Researcher: The target is a DUF3263 domain-containing protein from an unclassified Aeromicrobium, and its site is mostly helical, with a few loop residues.

The target sequence is: MTAEDAVDETQDVEPTSRPRDVITESDHELIKIWSQAWRYPGMRNAKVMEVTGLSVTRAAQRLNELIDMPEALAAHPVEVNRLQRIRRKVPATVTGP

The starting design, a 63-residue minibinder, is: SERRERYKRILEILFEIFGISDEDRKKLEKEIISALEEGGEDSDEDIIITAIMLFYSYLPYLQ

Folding the sequences together gives this model.
Amino acid sequence: MTAEDAVDETQDVEPTSRPRDVITESDHELIKIWSQAWRYPGMRNAKVMEVTGLSVTRAAQRLNELIDMPEALAAHPVEVNRLQRIRRKVPATVTGP
Amino acid sequence: SERRERYKRILEILFEIFGISDEDRKKLEKEIISALEEGGEDSDEDIIITAIMLFYSYLPYLQ
């Protein structure tokens, strides 16, 4: 009896090996979408998923990376500065033990 | 759950830092906890980062 246990290559790892300092088209769109005045949070979250394929939590983490990048600041100065200011309001003690 | 309770504790601190009104806290807490639970965030740093980035669209008086 041959038990064919070939593991199907179903869960391809998200290719995150690209240099983090390279801003993609979807990164630009993410910053634009996040910066709009959204009356309803669900609408922003749905738009983010539609355009970037990211959950809102993964998009938030990507934004945190993006706002440290000079290219993002150069392209979206108002938006990046505001996000940096919001991040700076949180003291290190809240980031936990 | 204990994870949801931890989310609530962290959000309470953030609401105080950003001066969020009691009325807005109810709306923001519901939406942000739902997002955190869906994402399964488990580290305090990731929880805080997610929450503050979500505040951006909900706090028009922040700049």

How do they meet?

Modeller: All structures and binding effects here are predictions, so they may be mistaken. The binder's third helix supplies most of the interface, with Met53 against target Trp34, Ala60 and Asn64, and binder Tyr56 among target Trp34, Ser35, Arg82, Leu83 and Ile86. The first helix covers the area around target Val90. Each step alters the incumbent, the best binder so far.

Researcher: What comes of p.Thr50Val, p.Ile52Leu and p.Ser57Gln in the third helix?

Modeller: A predicted gain, and all three carry forward. Val50 adds contact with target Ala60, and Leu52 with target Ile86. The longer Gln57 keeps serine's hydrogen bond to target Arg44 while reaching the target's Trp38 and Gln36 backbone. Binder Tyr58 loses target Arg44. Broader packing may explain the gain, though no substitution is isolated.

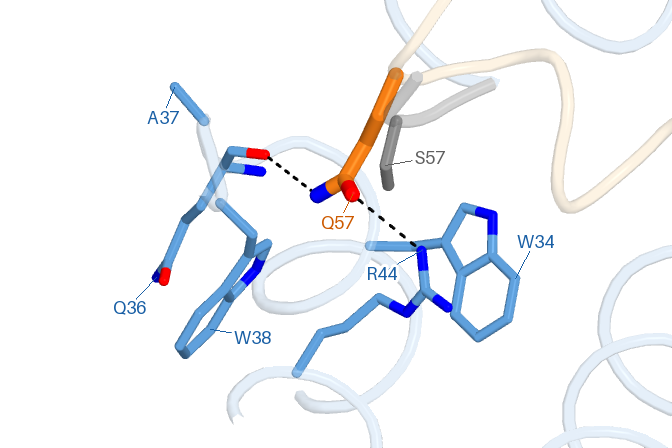
Binder p.Ser57Gln, old side chain gray and new orange, with target Trp34, Gln36, Trp38 and Arg44 in blue. In every panel, a dashed line is a polar contact in that particular model; some don't hold up in repeat predictions, and the text doesn't count them.

Researcher: And p.Asp44Asn, p.Asp46Pro and p.Leu52Thr?

Modeller: The modelled interaction gets much weaker, with no reliable placement of the binder. Both aspartates only grazed the target, but Leu52 lay against target Ile86, Arg87 and Val90. Threonine offers less nonpolar surface, and proline may disturb the third helix.

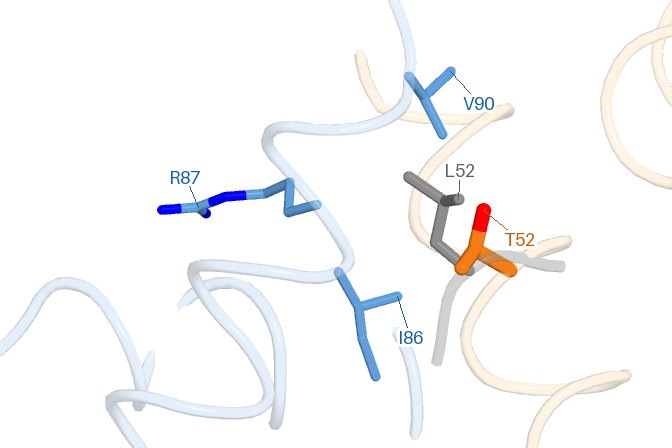
Binder p.Leu52Thr beside target Ile86, Arg87 and Val90.

Researcher: What about p.Leu14Lys, p.Tyr56Asp and p.Leu62Tyr?

Modeller: A large predicted loss, leaving the binding geometry uncertain. Leu14 touched target Val90, Tyr56 target Trp34 and Leu83, and Leu62 target Ile86. Putting two charges against these nonpolar surfaces is probably costly.

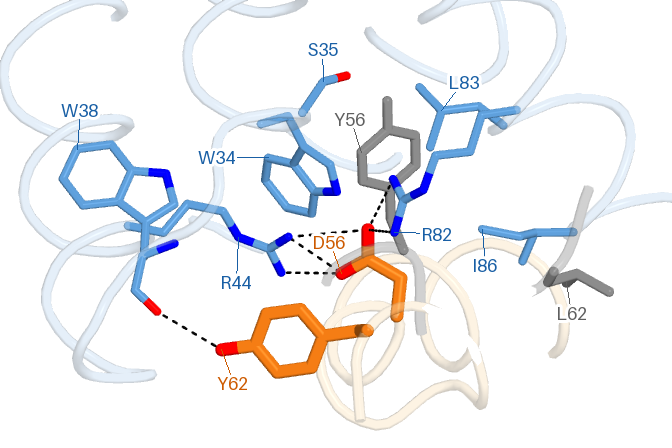
Binder p.Tyr56Asp and p.Leu62Tyr with target Trp34, Arg82, Leu83 and Ile86.

Researcher: How do p.Glu41Ile, p.Ile48Phe and p.Tyr56Lys fare?

Modeller: Predicted binding is far weaker, and no dependable arrangement emerges. Isoleucine cannot reproduce the hydrogen bonds from the binder's loop Glu41 to target Thr57 and Gln61. Phenylalanine may crowd target Val94 and Thr95, where Ile48 sat, while lysine brings charge to tyrosine's largely nonpolar site.

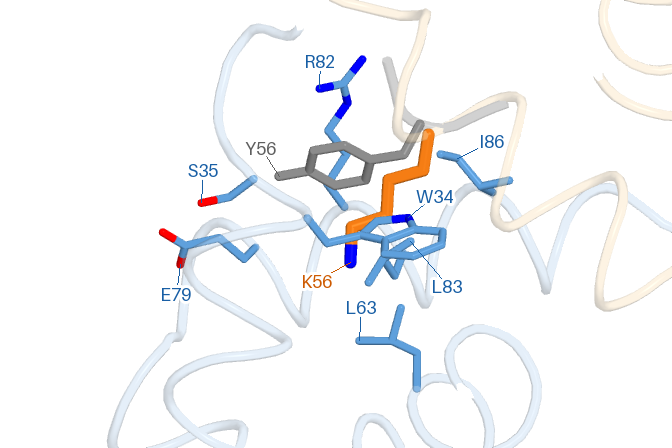
Binder p.Tyr56Lys, overlaid on the incumbent's pose, with target Trp34, Arg82, Leu83 and Ile86.

Researcher: Next, p.Ile13Met, p.Glu31Val and p.Tyr61Phe?

Modeller: This step brings a large predicted loss. Met13 keeps isoleucine's contact with target Val94, but Val31, in the second helix, gives up glutamate's contact with target Pro41. Phe61 drops a faint touch on target Arg82. These modest changes hardly explain the size of the loss.

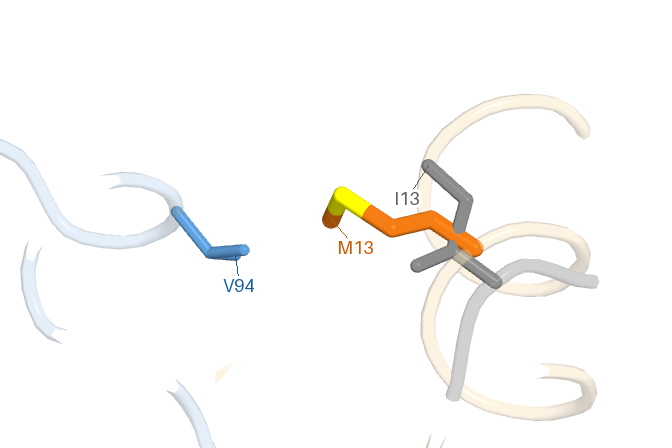
Binder p.Ile13Met next to target Val94.

Researcher: What do p.Ile48Val and p.Leu54Tyr do?

Modeller: They weaken the modelled interaction greatly. Binder position 48 shifts from target Val94 and Thr95 to Val90. Tyr54 reaches target Pro41 and hydrogen-bonds to target Asn45, but abandons leucine's contact with target Trp34. The new contacts apparently fail to repay the old packing.

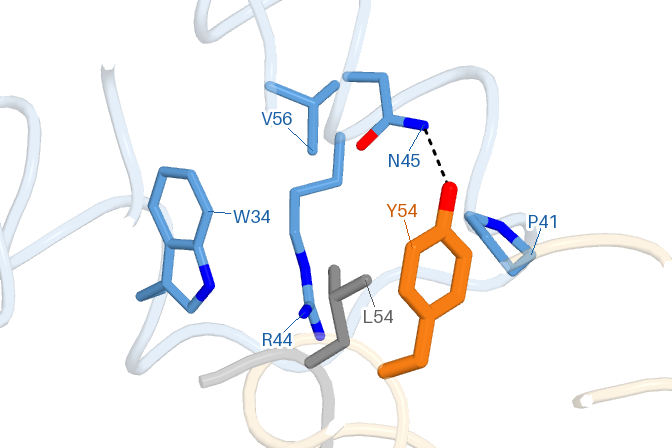
Binder p.Leu54Tyr among target Trp34, Pro41, Arg44 and Asn45.

Researcher: And p.Leu36Val with p.Val50Asn?

Modeller: The predicted loss is large. Val36 touches target Thr57 more firmly than leucine did, while Asn50 exchanges valine's packing against target Ala60 for a hydrogen bond to target Gln61. Stripping water from an amide may cost more than that bond returns.

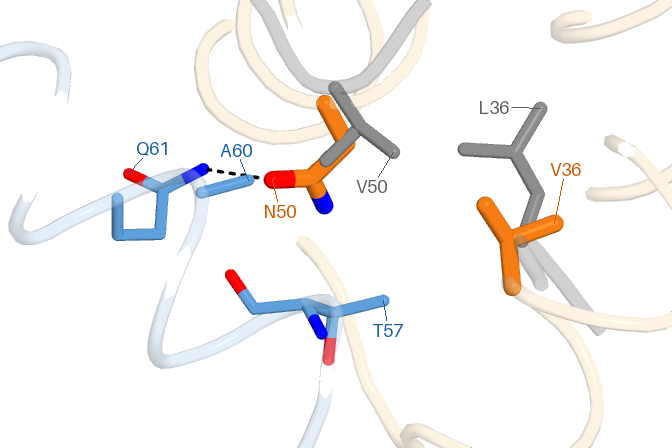
Binder p.Val50Asn and p.Leu36Val with target Thr57, Ala60 and Gln61.

Researcher: What follows from p.Phe18Tyr and p.Ala35Ser?

Modeller: The modelled interaction gets weaker. In the first helix, Tyr18 retains the ring's contacts with target Ile86, Lys89 and Val90 and adds a hydrogen bond to that isoleucine's backbone. Ser35, like alanine, only skims the target. Binder Ile13 loses target Val94, but the cause remains unclear.

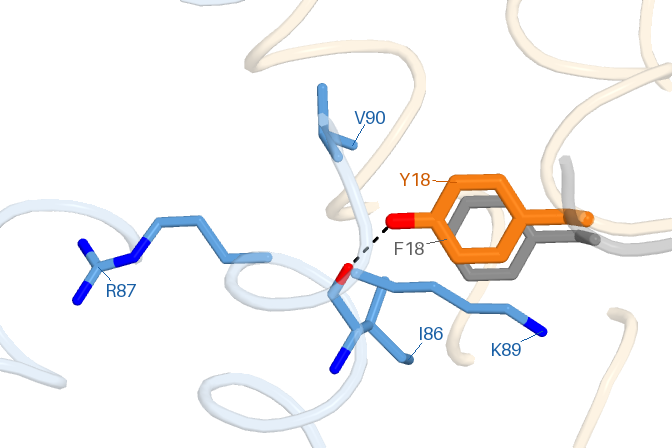
Binder p.Phe18Tyr beside target Ile86, Lys89 and Val90.

Researcher: How about p.Leu14Phe, p.Glu41Asp and p.Tyr58Glu?

Modeller: A large predicted loss, without a trustworthy pose. Phenylalanine may be too bulky where leucine met target Val90, and aspartate too short to reach target Thr57 and Gln61. Glu58 introduces charge where tyrosine brushed target Pro41.

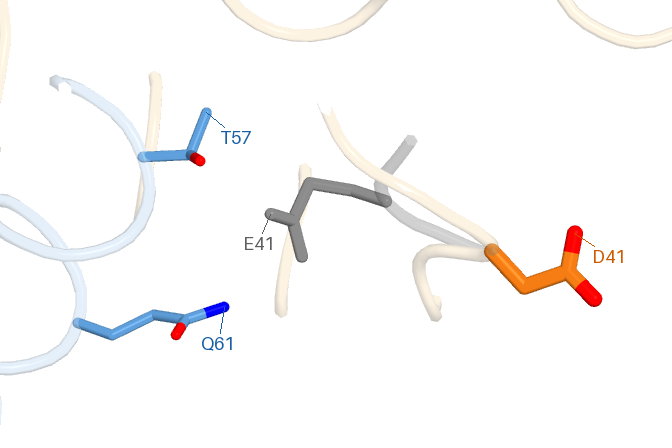
Binder p.Glu41Asp, overlaid on the incumbent's pose, with target Thr57 and Gln61.

Researcher: And p.Leu36Phe with p.Tyr56Phe?

Modeller: Modelled binding weakens sharply. Phe36 settles against target Thr57, which leucine scarcely reached. Phe56 keeps most of tyrosine's neighbours and adds target Ile86, but loses target Ser35 and its own backbone hydrogen bond to target Arg82. Binder Gln57 also leaves target Trp38, suggesting that the helix sits differently.

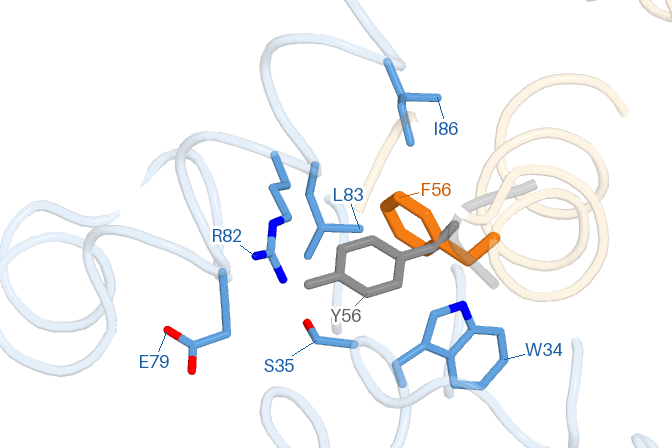
Binder p.Tyr56Phe among target Trp34, Ser35, Arg82, Leu83 and Ile86.

Researcher: What comes of p.Asp44Gln, p.Leu52Ile and p.Phe55Met?

Modeller: The modelled interaction gets stronger, making this the incumbent. Where aspartate only grazed the target's tail, the longer Gln44 hydrogen-bonds to the backbone of target Val94 and Gly96. The restored Ile52 keeps target Ile86 and Arg87 but loses Val90. Binder position 55 has no consistent target contact before or after. The new bonds plausibly help, although the credit cannot be separated.

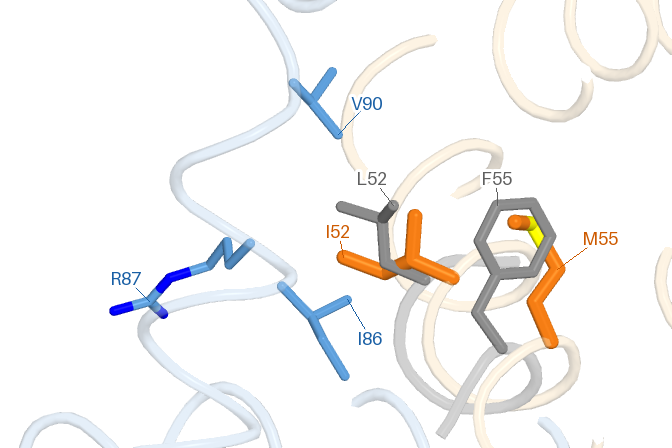
Binder p.Leu52Ile and p.Phe55Met with target Ile86, Arg87 and Val90.

Researcher: Next, p.Ala35Tyr, p.Leu54Phe and p.Gln63Met?

Modeller: A predicted loss. Two marginal positions engage: Tyr35 meets target Asn45 and Val56, and Met63 target Arg82. Phe54 adds target Arg44 to leucine's partners, target Trp34 and Val56. However, binder Ile52 loses target Ile86 and binder Met53 loses target Leu83, so the added bulk may loosen the central packing.

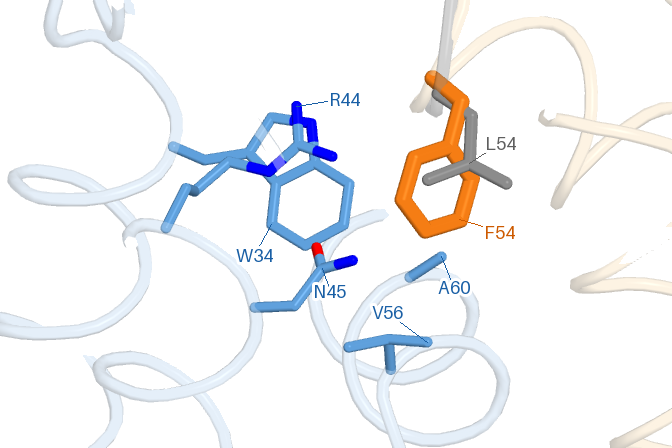
Binder p.Leu54Phe near target Trp34, Arg44 and Val56.

Researcher: What about p.Asp46Val, p.Leu54Ala and p.Tyr56Trp?

Modeller: Predicted binding becomes much weaker. Val46 makes fuller contact with target Gln61, but little Ala54 surrenders leucine's packing against target Trp34 and Val56. Trp56 keeps tyrosine's neighbours without its hydrogen bond to target Arg82. Either loss could matter.

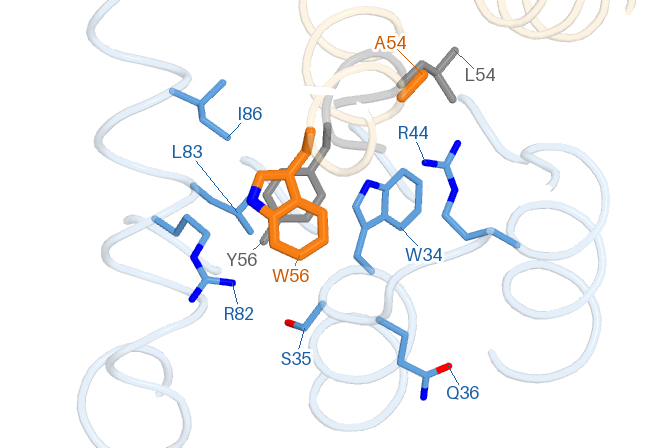
Binder p.Tyr56Trp and p.Leu54Ala with target Trp34, Arg44, Arg82 and Ile86.

Researcher: And p.Ala35Phe with p.Leu54Lys?

Modeller: The result is a large predicted loss, with no clear docking position. Lysine replaces a nonpolar partner for target Trp34 and Val56 and might be repelled by target Arg44. Phenylalanine adds bulk where alanine skimmed target Val56 and Thr57.

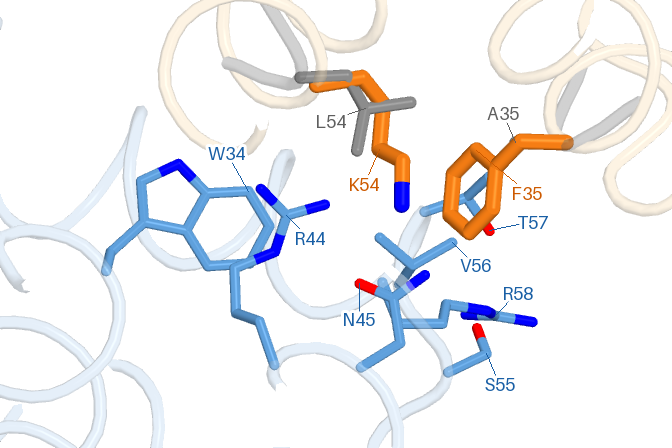
Binder p.Leu54Lys and p.Ala35Phe, overlaid on the incumbent's pose, with target Trp34, Arg44, Val56 and Thr57.

Researcher: How do p.Phe18Tyr and p.Tyr56Val fare?

Modeller: They give a predicted gain and join the incumbent. Tyr18 again preserves the ring's packing and adds a hydrogen bond to the backbone of target Ile86. Binder Val56 gives up target Trp34 and Ser35, keeps target Leu83 and Ile86, and bonds to target Arg82 through its backbone. Since p.Phe18Tyr earlier featured in a loss, the accompanying changes seem to matter; perhaps compact valine lets the helix settle better.

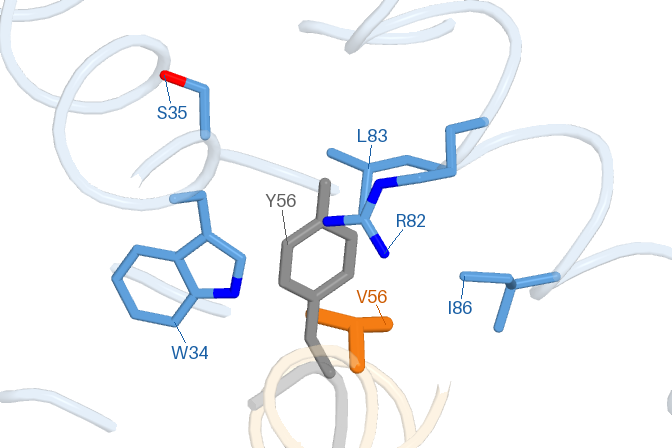
Binder p.Tyr56Val with target Trp34, Ser35, Arg82, Leu83 and Ile86.

Researcher: What do p.Glu41Pro, p.Glu45Arg and p.Met53Gln do?

Modeller: They weaken the modelled interaction. Proline removes glutamate's salt bridge to target Arg58 and hydrogen bond to target Gln61. Arg45 newly reaches target Thr95 and Pro97. Gln53 adds packing and a hydrogen bond with target Trp34, but loses target Asn64 and puts a polar group against target Ala60 and Leu63. The additions apparently do not compensate.

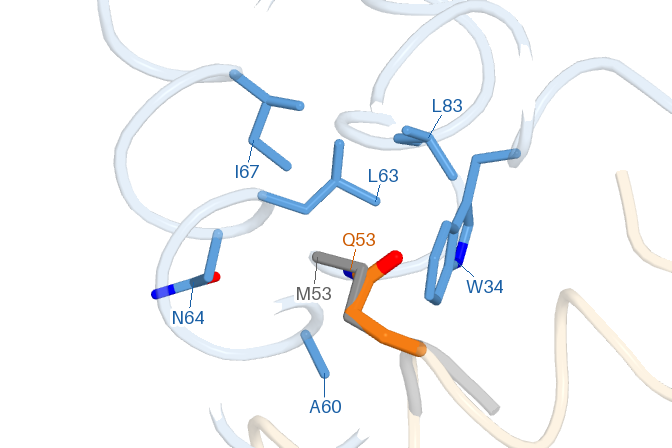
Binder p.Met53Gln among target Trp34, Ala60, Leu63 and Asn64.

Researcher: And p.Gly39Pro with p.Glu41Asp?

Modeller: A large predicted loss. Asp41 keeps the charge but loses target Arg58 and Gln61, suggesting that reach matters. Pro39 loses glycine's faint contact with target Thr57 and Arg58 and could also distort the end of the second helix.

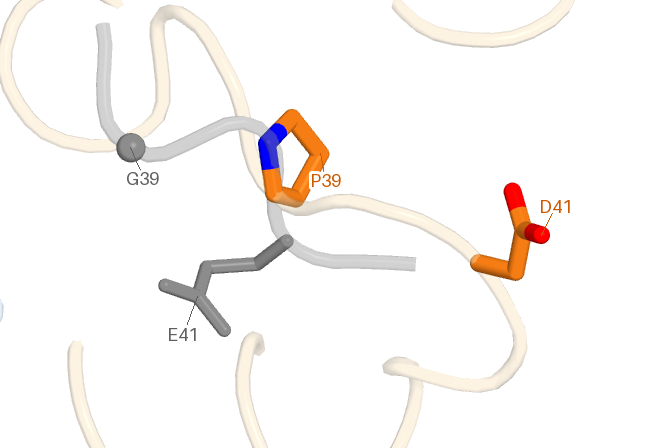
Binder p.Glu41Asp and p.Gly39Pro, with the old binder overlaid on the new pose and no target residue near enough to draw.

Researcher: What about p.Glu31Arg, p.Glu45Lys and p.Val56Thr?

Modeller: Predicted binding is essentially unchanged, so the incumbent stays. Arg31 loses glutamate's salt bridge to target Arg44, and the previously unengaged position 45 now brushes target Thr95. Thr56, similar in shape to valine, keeps its contacts and adds a hydrogen bond to target Trp34. These effects may cancel.

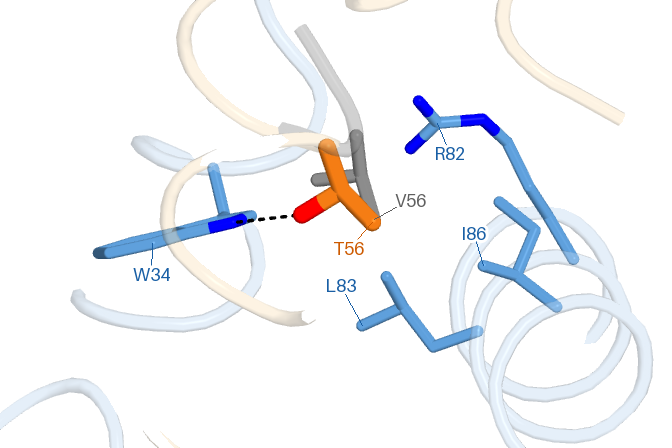
Binder p.Val56Thr with target Trp34, Arg82, Leu83 and Ile86.

Researcher: Which design comes out best overall?

Modeller: The one carrying p.Phe18Tyr, p.Asp44Gln, p.Thr50Val, p.Phe55Met, p.Tyr56Val and p.Ser57Gln, with position 52 back at isoleucine. It shows a large predicted gain over the start, and its interface is modelled with confidence.

Its sequence is: SERRERYKRILEILFEIYGISDEDRKKLEKEIISALEEGGEDSQEDIIIVAIMLMVQYLPYLQ

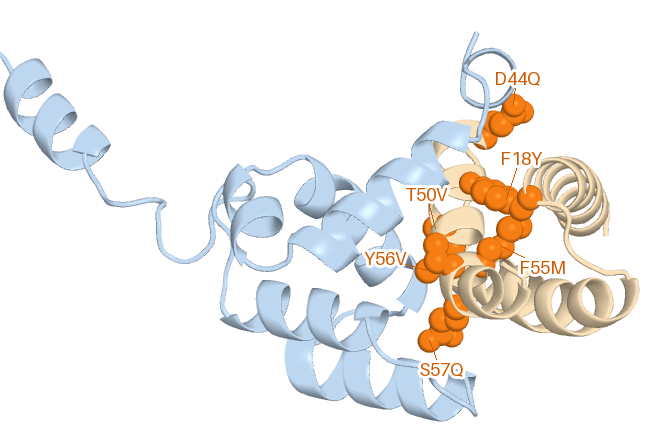
The whole final complex, target pale blue and binder pale orange, with side chains that differ from the start as orange spheres.

Researcher: What does this target want from a binder?

Modeller: The predictions favor an aliphatic face on the third helix: Ile48 against target Val94 and Thr95, Val50 against target Thr57, Ile52 against target Val90, and Met53 against target Ala60 and Leu63. Binder position 56, facing target Leu83 and Ile86, suits compact valine and appears to tolerate threonine. The first helix extends the nonpolar surface with Ile13, Leu14, Ile17 and a ring at 18, covering target Lys89, Val90 and Val94.

Around that core, they favor long polar side chains: Glu41 for target Arg58 and Gln61, Gln44 for the target's Val94 backbone, and Gln57 against target Trp38. Binder Glu31 pairs with target Arg44 but may be more replaceable.

Because substitutions come in groups, the cautions are inferences. The predictions favor keeping binder Leu54 and Glu41, and avoiding charge at binder position 56, polar replacements for Val50, Ile52 or Met53, and proline in or near the loop before the third helix. An extra hydrogen bond is no assurance of a predicted gain when existing packing is lost.